The target was the phage gp6-like head-tail connector protein, and the binder was an 83-residue minibinder.

Target sequence: MIKVLIATSEELCKDVLRVDELVDTPLIRSAMLYAVAYLFEHREEANHHDLKETLYHLLGGLRKEVF

Starting binder sequence: SEDEIELQVIVIIVSQDPNVVEELAKYLKKRAKKASKKEKKIIKKVAKHFIKLLKKAIKVDKKNKKKLKKILKLYKKLIKKAN

Backbone model:
């Protein structure tokens, strides 16, 4: 189960940052840790909109612009 | 239960790399200075979550207890600053 939570968290962070691979930085590690813990606590919920919104704001300074 | 064991693993990961959690607190403190009302709400949500994890880590990690308590204080101050 923890491996699935890690994989899901990684894909969410990639989606929020609009990158193919995550850079190993303290901020991204922190975001991963937050996401894994959140998904574990909320794994029975179908909707993770709150998590994605939180990651979106947490990682906003690193996000590449898409236009 | 397997779910409680996995939660303990997540708490232990926080204990093994507490510098990462400390650096996030410092980063969020800088952002709180210029944060909108909505961003402050997000910062508080993240801080409250790590406060829960840090409290659990302090109970199980006697080796890093002093450092984890320092980081816990940083997150508590962060919540006050984001108000």
């Amino acid at each position: 189960m923890i491996k699935v939570l890690i994989a899901t968290s990684e894909e969410l962070c990639k989606d929020v940052l609009r990158v193919d691979e995550l850079v190993d930085t303290p901020l991204i590690r922190s975001a991963m840790l937050y996401a894994v813990a959140y998904l574990f606590e909320h794994r029975e919920e179908a909707n993770h909109h709150d998590l994605k919104e939180t990651l979106y704001h947490l990682l906003g300074g690193l996000r590449k612009e898409v236009f | 239960s397997e779910d409680e064991i996995e939660l303990q693993v997540i708490v232990i990961i926080v204990s093994q790399d507490p510098n990462v959690v400390e650096e996030l607190a410092k980063y969020l403190k800088k952002r709180a200075k210029k944060a909108s009302k909505k961003e402050k709400k997000i910062i508080k949500k993240v801080a409250k979550h790590f406060i829960k994890l840090l409290k659990k880590a302090i109970k199980v990690d006697k080796k890093n207890k002093k450092k984890l308590k320092k980081i816990l204080k940083l997150y508590k101050k962060l919540i006050k600053k984001a108000n």

All structures and outcomes described here were computed, not measured, so experiments might show different effects on binding.

### Round 1: D17->N + K38->R

The first round joined D17->N, in the loop after the binder's helix 1, to K38->R on helix 3. Together they were predicted to leave binding about as it was in the starting design, which remained the best design so far. D17 had formed a salt bridge with target R29; neutral N17 made only slight contact there, and the binder's V20 lost its backbone hydrogen bond to target S30. R38 kept K38's packing against target H57 and added a salt bridge with target E53. The new ion pair may have offset the lost one.

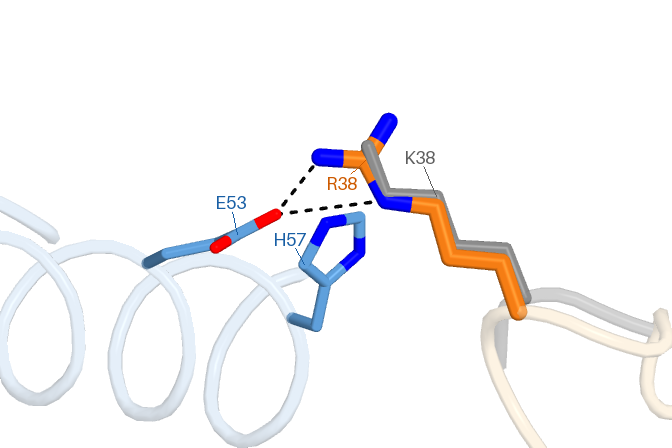
K38->R beside target residues E53 and H57, with the old side chain in gray, the new one in orange and the target's residues in blue. Here and below, any dashes link polar atoms that lie close in one sampled model; some don't hold up in repeat predictions, and the text doesn't count them.

### Round 2: I10->E + Y27->R

This round paired I10->E on helix 1 with Y27->R on helix 2. The pair was predicted to weaken binding, and the starting design was kept. I10 had packed on target I2, V36, A37 and F40, and Y27 on target L27. Neither replacement was placed reliably by the model. A charged glutamate probably suits that nonpolar patch poorly, although the round does not separate its effect from that of R27.

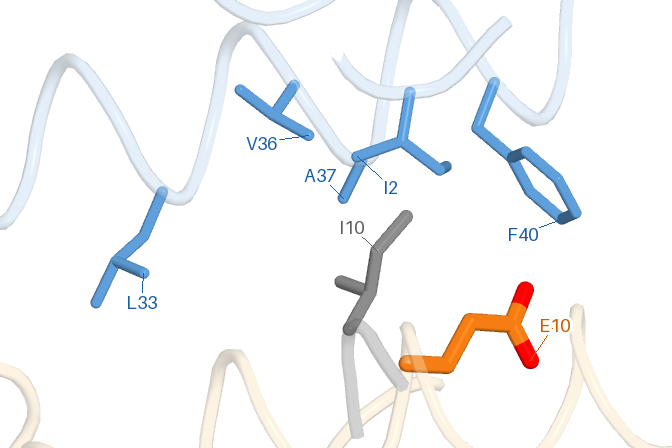
I10->E near target residues I2, L33, V36, A37 and F40.

### Round 3: K45->R + K52->R

Two lysines on helix 3 became arginines, K45->R and K52->R. The double mutant outperformed the starting design in silico and became the best design so far. K45 had packed on target D50 and formed a salt bridge with it; R45 instead paired with target E53 and hydrogen-bonded to T54. R52 preserved the salt bridge that K52 had made with target E41. Positive charge plausibly suits this acidic stretch of the target, but the gain cannot be assigned to either mutation.

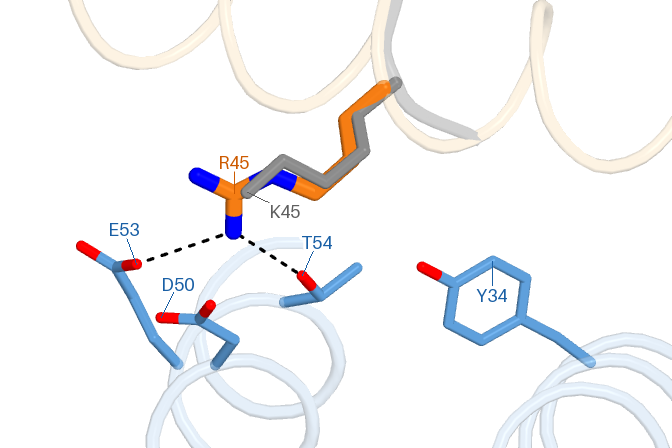
K45->R near target residues Y34, D50, E53 and T54.

### Round 4: E6->D + R52->D

E6->D on helix 1 was tested with R52->D on helix 3. In silico, the pair underperformed the best design so far, which was retained. D6 still packed on target M1 and F40, as E6 had. D52, however, had no steady contact, whereas R52 had formed a salt bridge with target E41. Placing a negative charge near an acidic residue is a likely reason for the loss, though a contribution from D6 cannot be excluded.

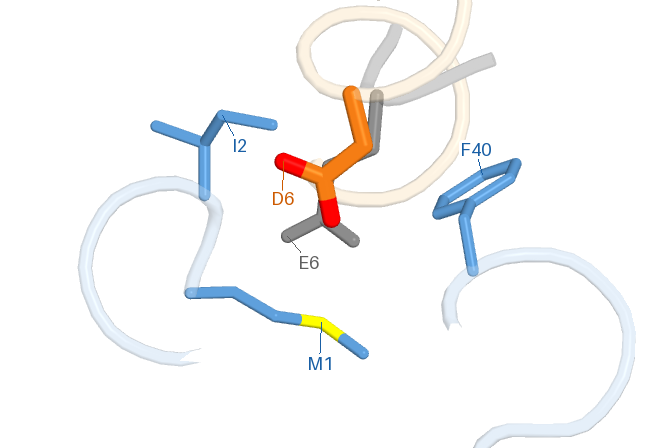
E6->D near target residues M1, I2 and F40.

### Round 5: R31->K + L53->A

Here R31->K on helix 2 accompanied L53->A on helix 3. The combination was expected to hurt binding badly and was not carried forward. The side chain of R31 had hydrogen-bonded to the backbone of target H57 and L58, while L53 had packed on target A37. The model placed neither new side chain with confidence. Alanine offers much less nonpolar surface than leucine, which may explain part of the drop; the share due to K31 is unknown.

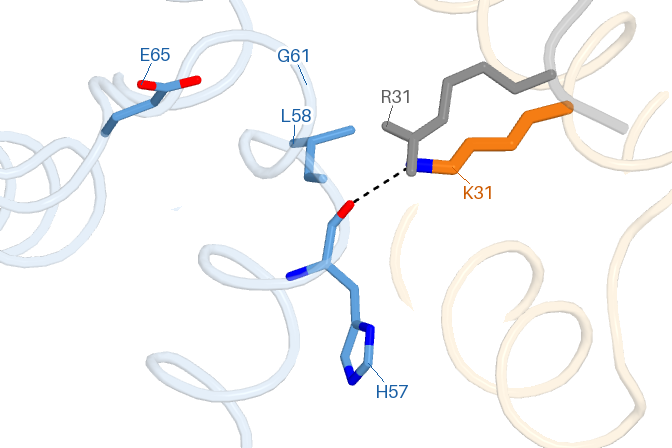
R31->K near target residues H57, L58, G61 and E65.

### Round 6: L24->K + K56->L

L24->K on helix 2 and K56->L on helix 3 exchanged residue types between two positions. Binding was predicted to weaken greatly, so the best design so far stood. L24 had packed on target S30, whereas K56 had made only slight contact with target E41. Neither substitute settled into a reliable position. Losing a nonpolar side chain at 24 is the likelier cause, judging from the original contacts, but the two effects were not isolated.

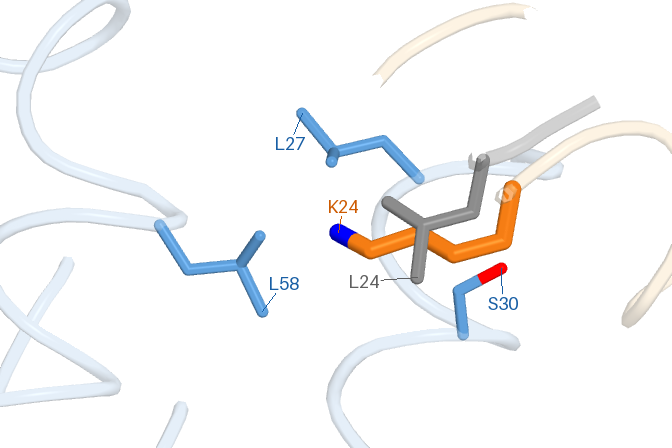
L24->K near target residues L27, S30 and L58.

### Round 7: L7->V + I42->Y

The mutations were L7->V on helix 1 and I42->Y on helix 3. They were expected to hurt, and neither was kept. V7 lost the packing that L7 had made on target F40, perhaps because valine is smaller. Y42 retained I42's packing on target E53, T54 and H57 and gained a hydrogen bond to E53. Elsewhere, the binder's D3 lost its salt bridge with target R43, and both K38 and R45 lost theirs with E53.

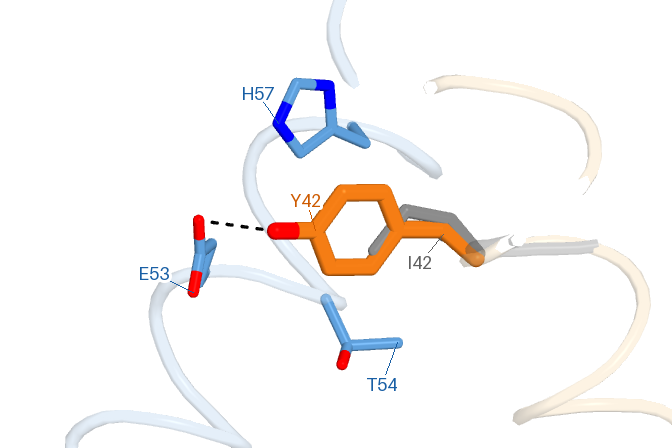
I42->Y near target residues E53, T54 and H57.

### Round 8: I10->M + K38->N

I10->M on helix 1 was combined with K38->N on helix 3. This version underperformed in silico, leaving the best design so far unchanged. M10 packed on target A37 and F40 just as I10 had. K38 had packed on target H57 and formed a salt bridge with E53; N38 only hydrogen-bonded to H57. Binder H49 also lost its packing on target Y38. Asparagine has no charge to pair with E53, a plausible contributor to the decline.

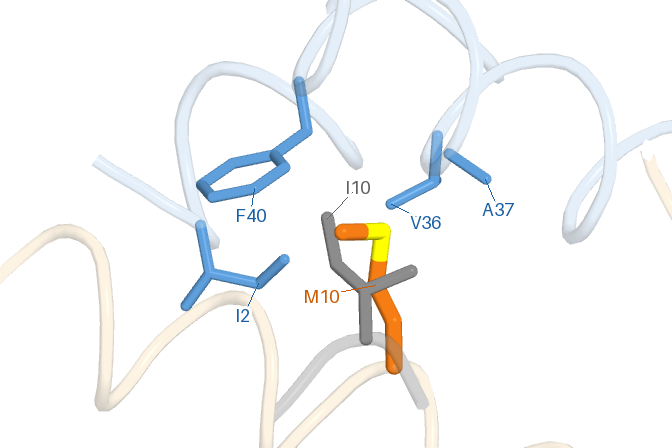
I10->M near target residues I2, V36, A37 and F40.

### Round 9: I13->L + E23->Q

I13->L on helix 1 was introduced with E23->Q on helix 2. The pair was predicted to strengthen binding, and both mutations were carried forward. I13 had packed on target L33, but L13 made only slight contact with it. In contrast, Q23 packed on target P26, which E23 had scarcely met. Removing a charge beside nonpolar proline may have helped, but the contacts do not settle which mutation mattered.

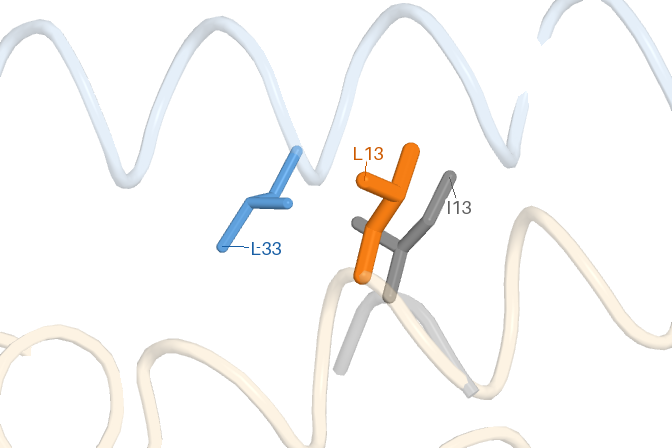
I13->L near target residue L33.

### Round 10: V20->A + H49->L

V20->A on helix 2 was joined by H49->L on helix 3. The result outperformed the best design so far by a large margin in silico and took its place. A20 packed only on target P26, whereas V20 had also packed on R29 and S30 and made a backbone hydrogen bond to S30. L49 kept all of H49's packing, on target Y34, A37 and Y38, and binder L24 newly packed on L58. Nonpolar leucine probably suits the surface facing position 49 better than histidine, though V20->A was not tested separately.

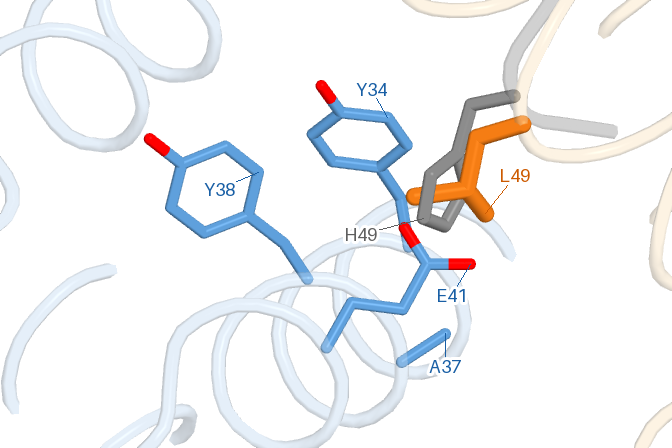
H49->L near target residues Y34, A37, Y38 and E41.

### Round 11: L7->F + L24->V

This round changed two leucines: L7->F on helix 1 and L24->V on helix 2. Binding was predicted to weaken greatly, and the previous design was retained. F7 still packed on target F40. V24 kept L24's packing on target S30 and gained L27 but lost L58, possibly because valine is smaller. Binder A20 gained a backbone hydrogen bond to S30, and F50 newly packed on S30. These modest changes do not explain so large a drop.

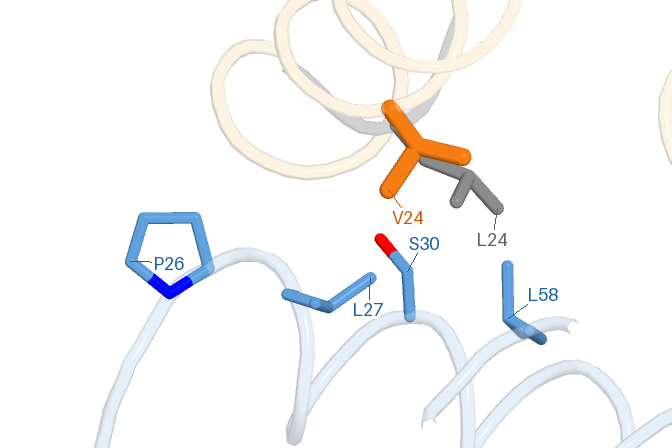
L24->V near target residues P26, L27, S30 and L58.

### Round 12: V21->T + L49->N

V21->T on helix 2 was tried alongside L49->N on helix 3. The double mutant was expected to hurt binding severely and was set aside. T21 gained a backbone hydrogen bond to target S30, as did A20. N49 still packed on target Y34 but lost A37 and Y38, both of which L49 had covered. Polar asparagine is a poor replacement for leucine on this largely nonpolar surface, which probably outweighed the added hydrogen bonds.

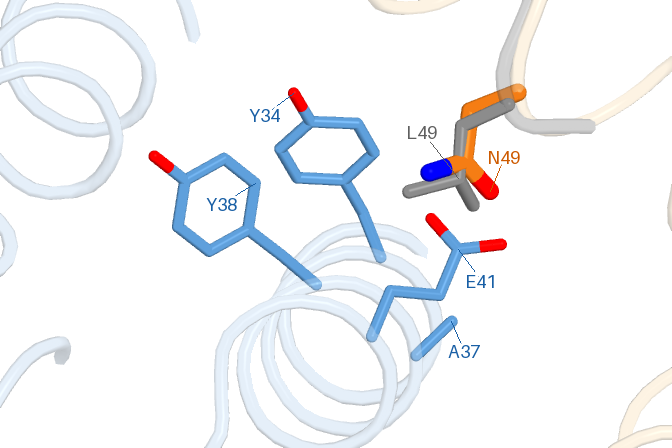
L49->N near target residues Y34, A37, Y38 and E41.

### Round 13: D17->E + R45->L

D17->E in the loop was combined with R45->L on helix 3. No real change in binding was predicted, so the best design so far stayed in place. E17 kept D17's salt bridge with target R29 and also packed on L33. L45 gave up R45's polar contacts with target D50, E53 and T54, leaving only slight contact with Y34 and T54. Binder A20 and V21 gained backbone hydrogen bonds to S30, while L24 lost L58 and I42 lost E53. Gains and losses may have balanced.

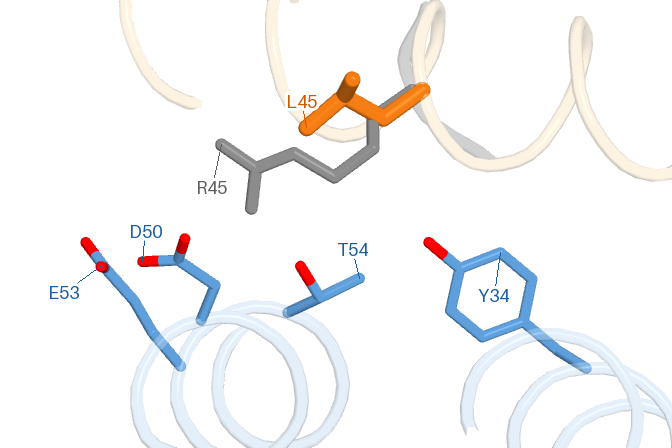
R45->L near target residues Y34, D50, E53 and T54.

### Round 14: E6->A + K48->R

E6->A on helix 1 was paired with K48->R on helix 3. The pair was expected to help, and both mutations entered the best design so far. A6 kept E6's packing on target M1 and F40 but lost its side-chain hydrogen bond to the M1 backbone. Binder E2 now made such a bond and packed on M1, while D3 packed on F40. K38 lost its packing on H57, and R45 its hydrogen bond to the D50 backbone. Neither K48 nor R48 touched the target steadily. An uncharged side chain may suit M1 and F40 better, but R48's effect was not isolated.

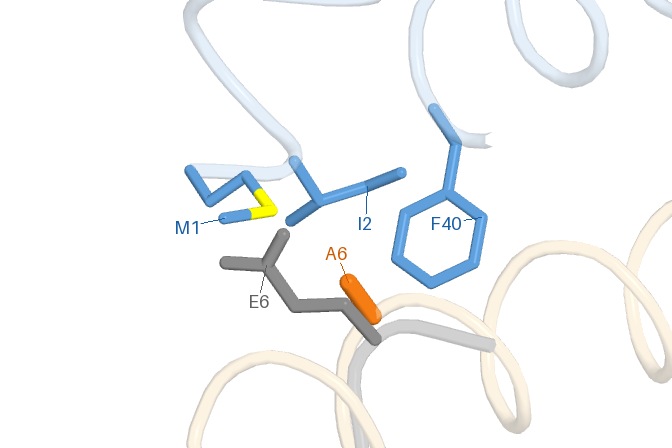
E6->A near target residues M1, I2 and F40.

### Round 15: K73->R + K77->R

Both mutations, K73->R and K77->R, lay on helix 4. They were predicted to make no real difference and were not adopted. None of the four side chains, old or new, had steady contact with the target. Each change also preserved positive charge, consistent with the flat result.

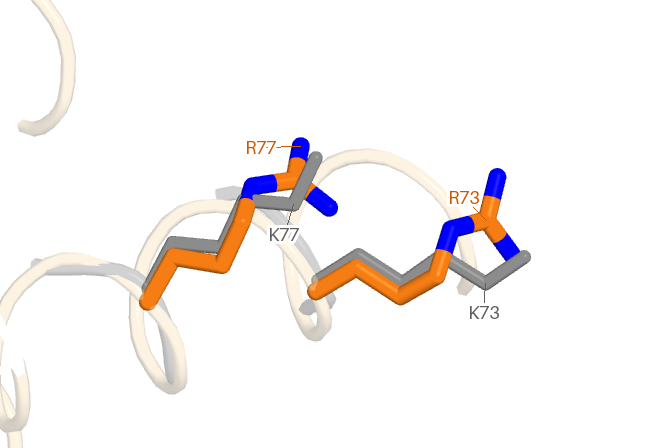
K73->R and K77->R, with no target residue close enough to be drawn.

### Round 16: E39->D + I42->L

Helix 3 received E39->D and I42->L. The pair was predicted to weaken binding, and the best design so far was kept. D39 gained a hydrogen bond to target H57, and L42 packed on T54 and H57 exactly as I42 had. Binder R31 gained a hydrogen bond to the L58 backbone, but L53 lost its packing on A37. That loss may have contributed; otherwise the contacts do not explain the result.

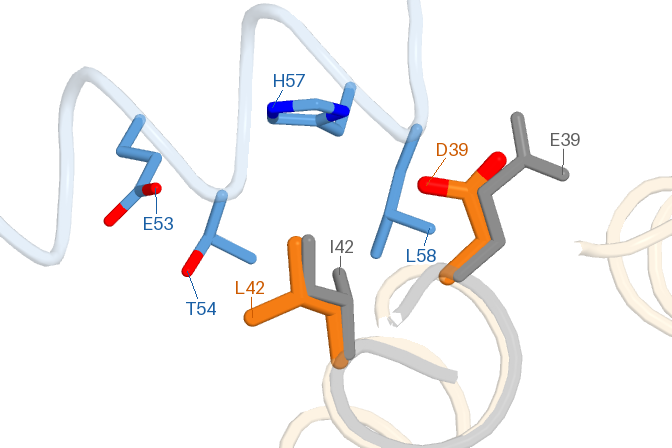
I42->L and E39->D near target residues E53, T54, H57 and L58.

### Round 17: Y27->E + I42->L

Y27->E on helix 2 was tested with I42->L on helix 3. Predicted binding was essentially unchanged, and neither mutation was carried forward. E27 lost Y27's packing on target L27 and its side-chain hydrogen bond to the L58 backbone. L42 again kept the contacts with T54 and H57. R31 gained a hydrogen bond to the L58 backbone, and L49 packed on E41, which may have compensated.

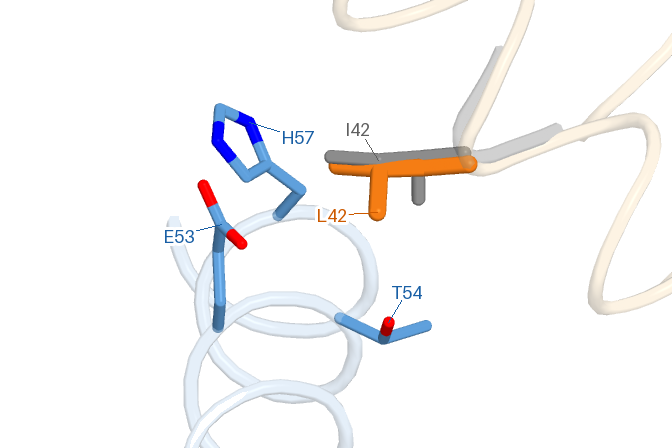
I42->L near target residues E53, T54 and H57.

### Round 18: K41->R + K77->R

K41->R on helix 3 was combined with K77->R on helix 4. The outcome was predicted to be level with the best design so far, which was left as it was. Neither position had steady target contact before or after, and both kept their positive charge, so little change would be expected.

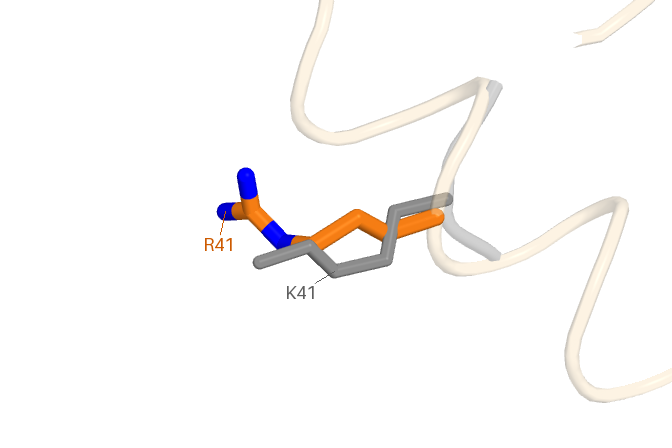
K41->R, with no target residue close enough to be drawn.

### What this target wants from a binder

The design from round 14 finished as the overall best and was predicted to bind far better than the starting design.

Final binder sequence: SEDEIALQVIVILVSQDPNAVEQLAKYLKKRAKKASKKEKKIIKRVARLFIRLLKKAIKVDKKNKKKLKKILKLYKKLIKKAN

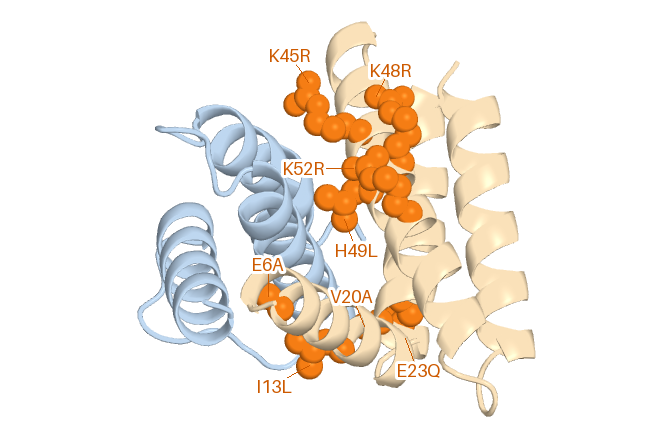
The whole final complex, with the target in pale blue, the binder in pale orange and the side chains that differ from the start as orange spheres.

The predictions favor a nonpolar core formed by binder helices 1, 2 and 3. On helix 1, L7 and I10 meet a patch that includes target F40; every replacement tried at either position came in a losing pair. A small, uncharged A6 appeared in a winning pair. On helix 2, L24 deserves to be kept, since both lysine and valine there accompanied large losses. On helix 3, L49 covers target Y34, A37 and Y38. Leucine there came with a large gain and asparagine with a large loss, making polar side chains a poor choice. L53, against A37, is also best left large and nonpolar, although its only test was shared with R31->K.

Around this core, charge should complement the target. A positive residue at 52 faces E41, and aspartate there came with a loss. Lysine or arginine at 38 can pair with E53, while asparagine came with a loss. Position 45 looks more tolerant: arginine arrived with a gain, yet leucine later cost nothing overall. Position 17 also tolerated change, and I42->L gave mixed results.

Lysine-to-arginine changes at 41, 73 and 77, away from the target, brought no predicted benefit. Because every round changed two residues, these remain leads for single-mutation tests, not settled rules.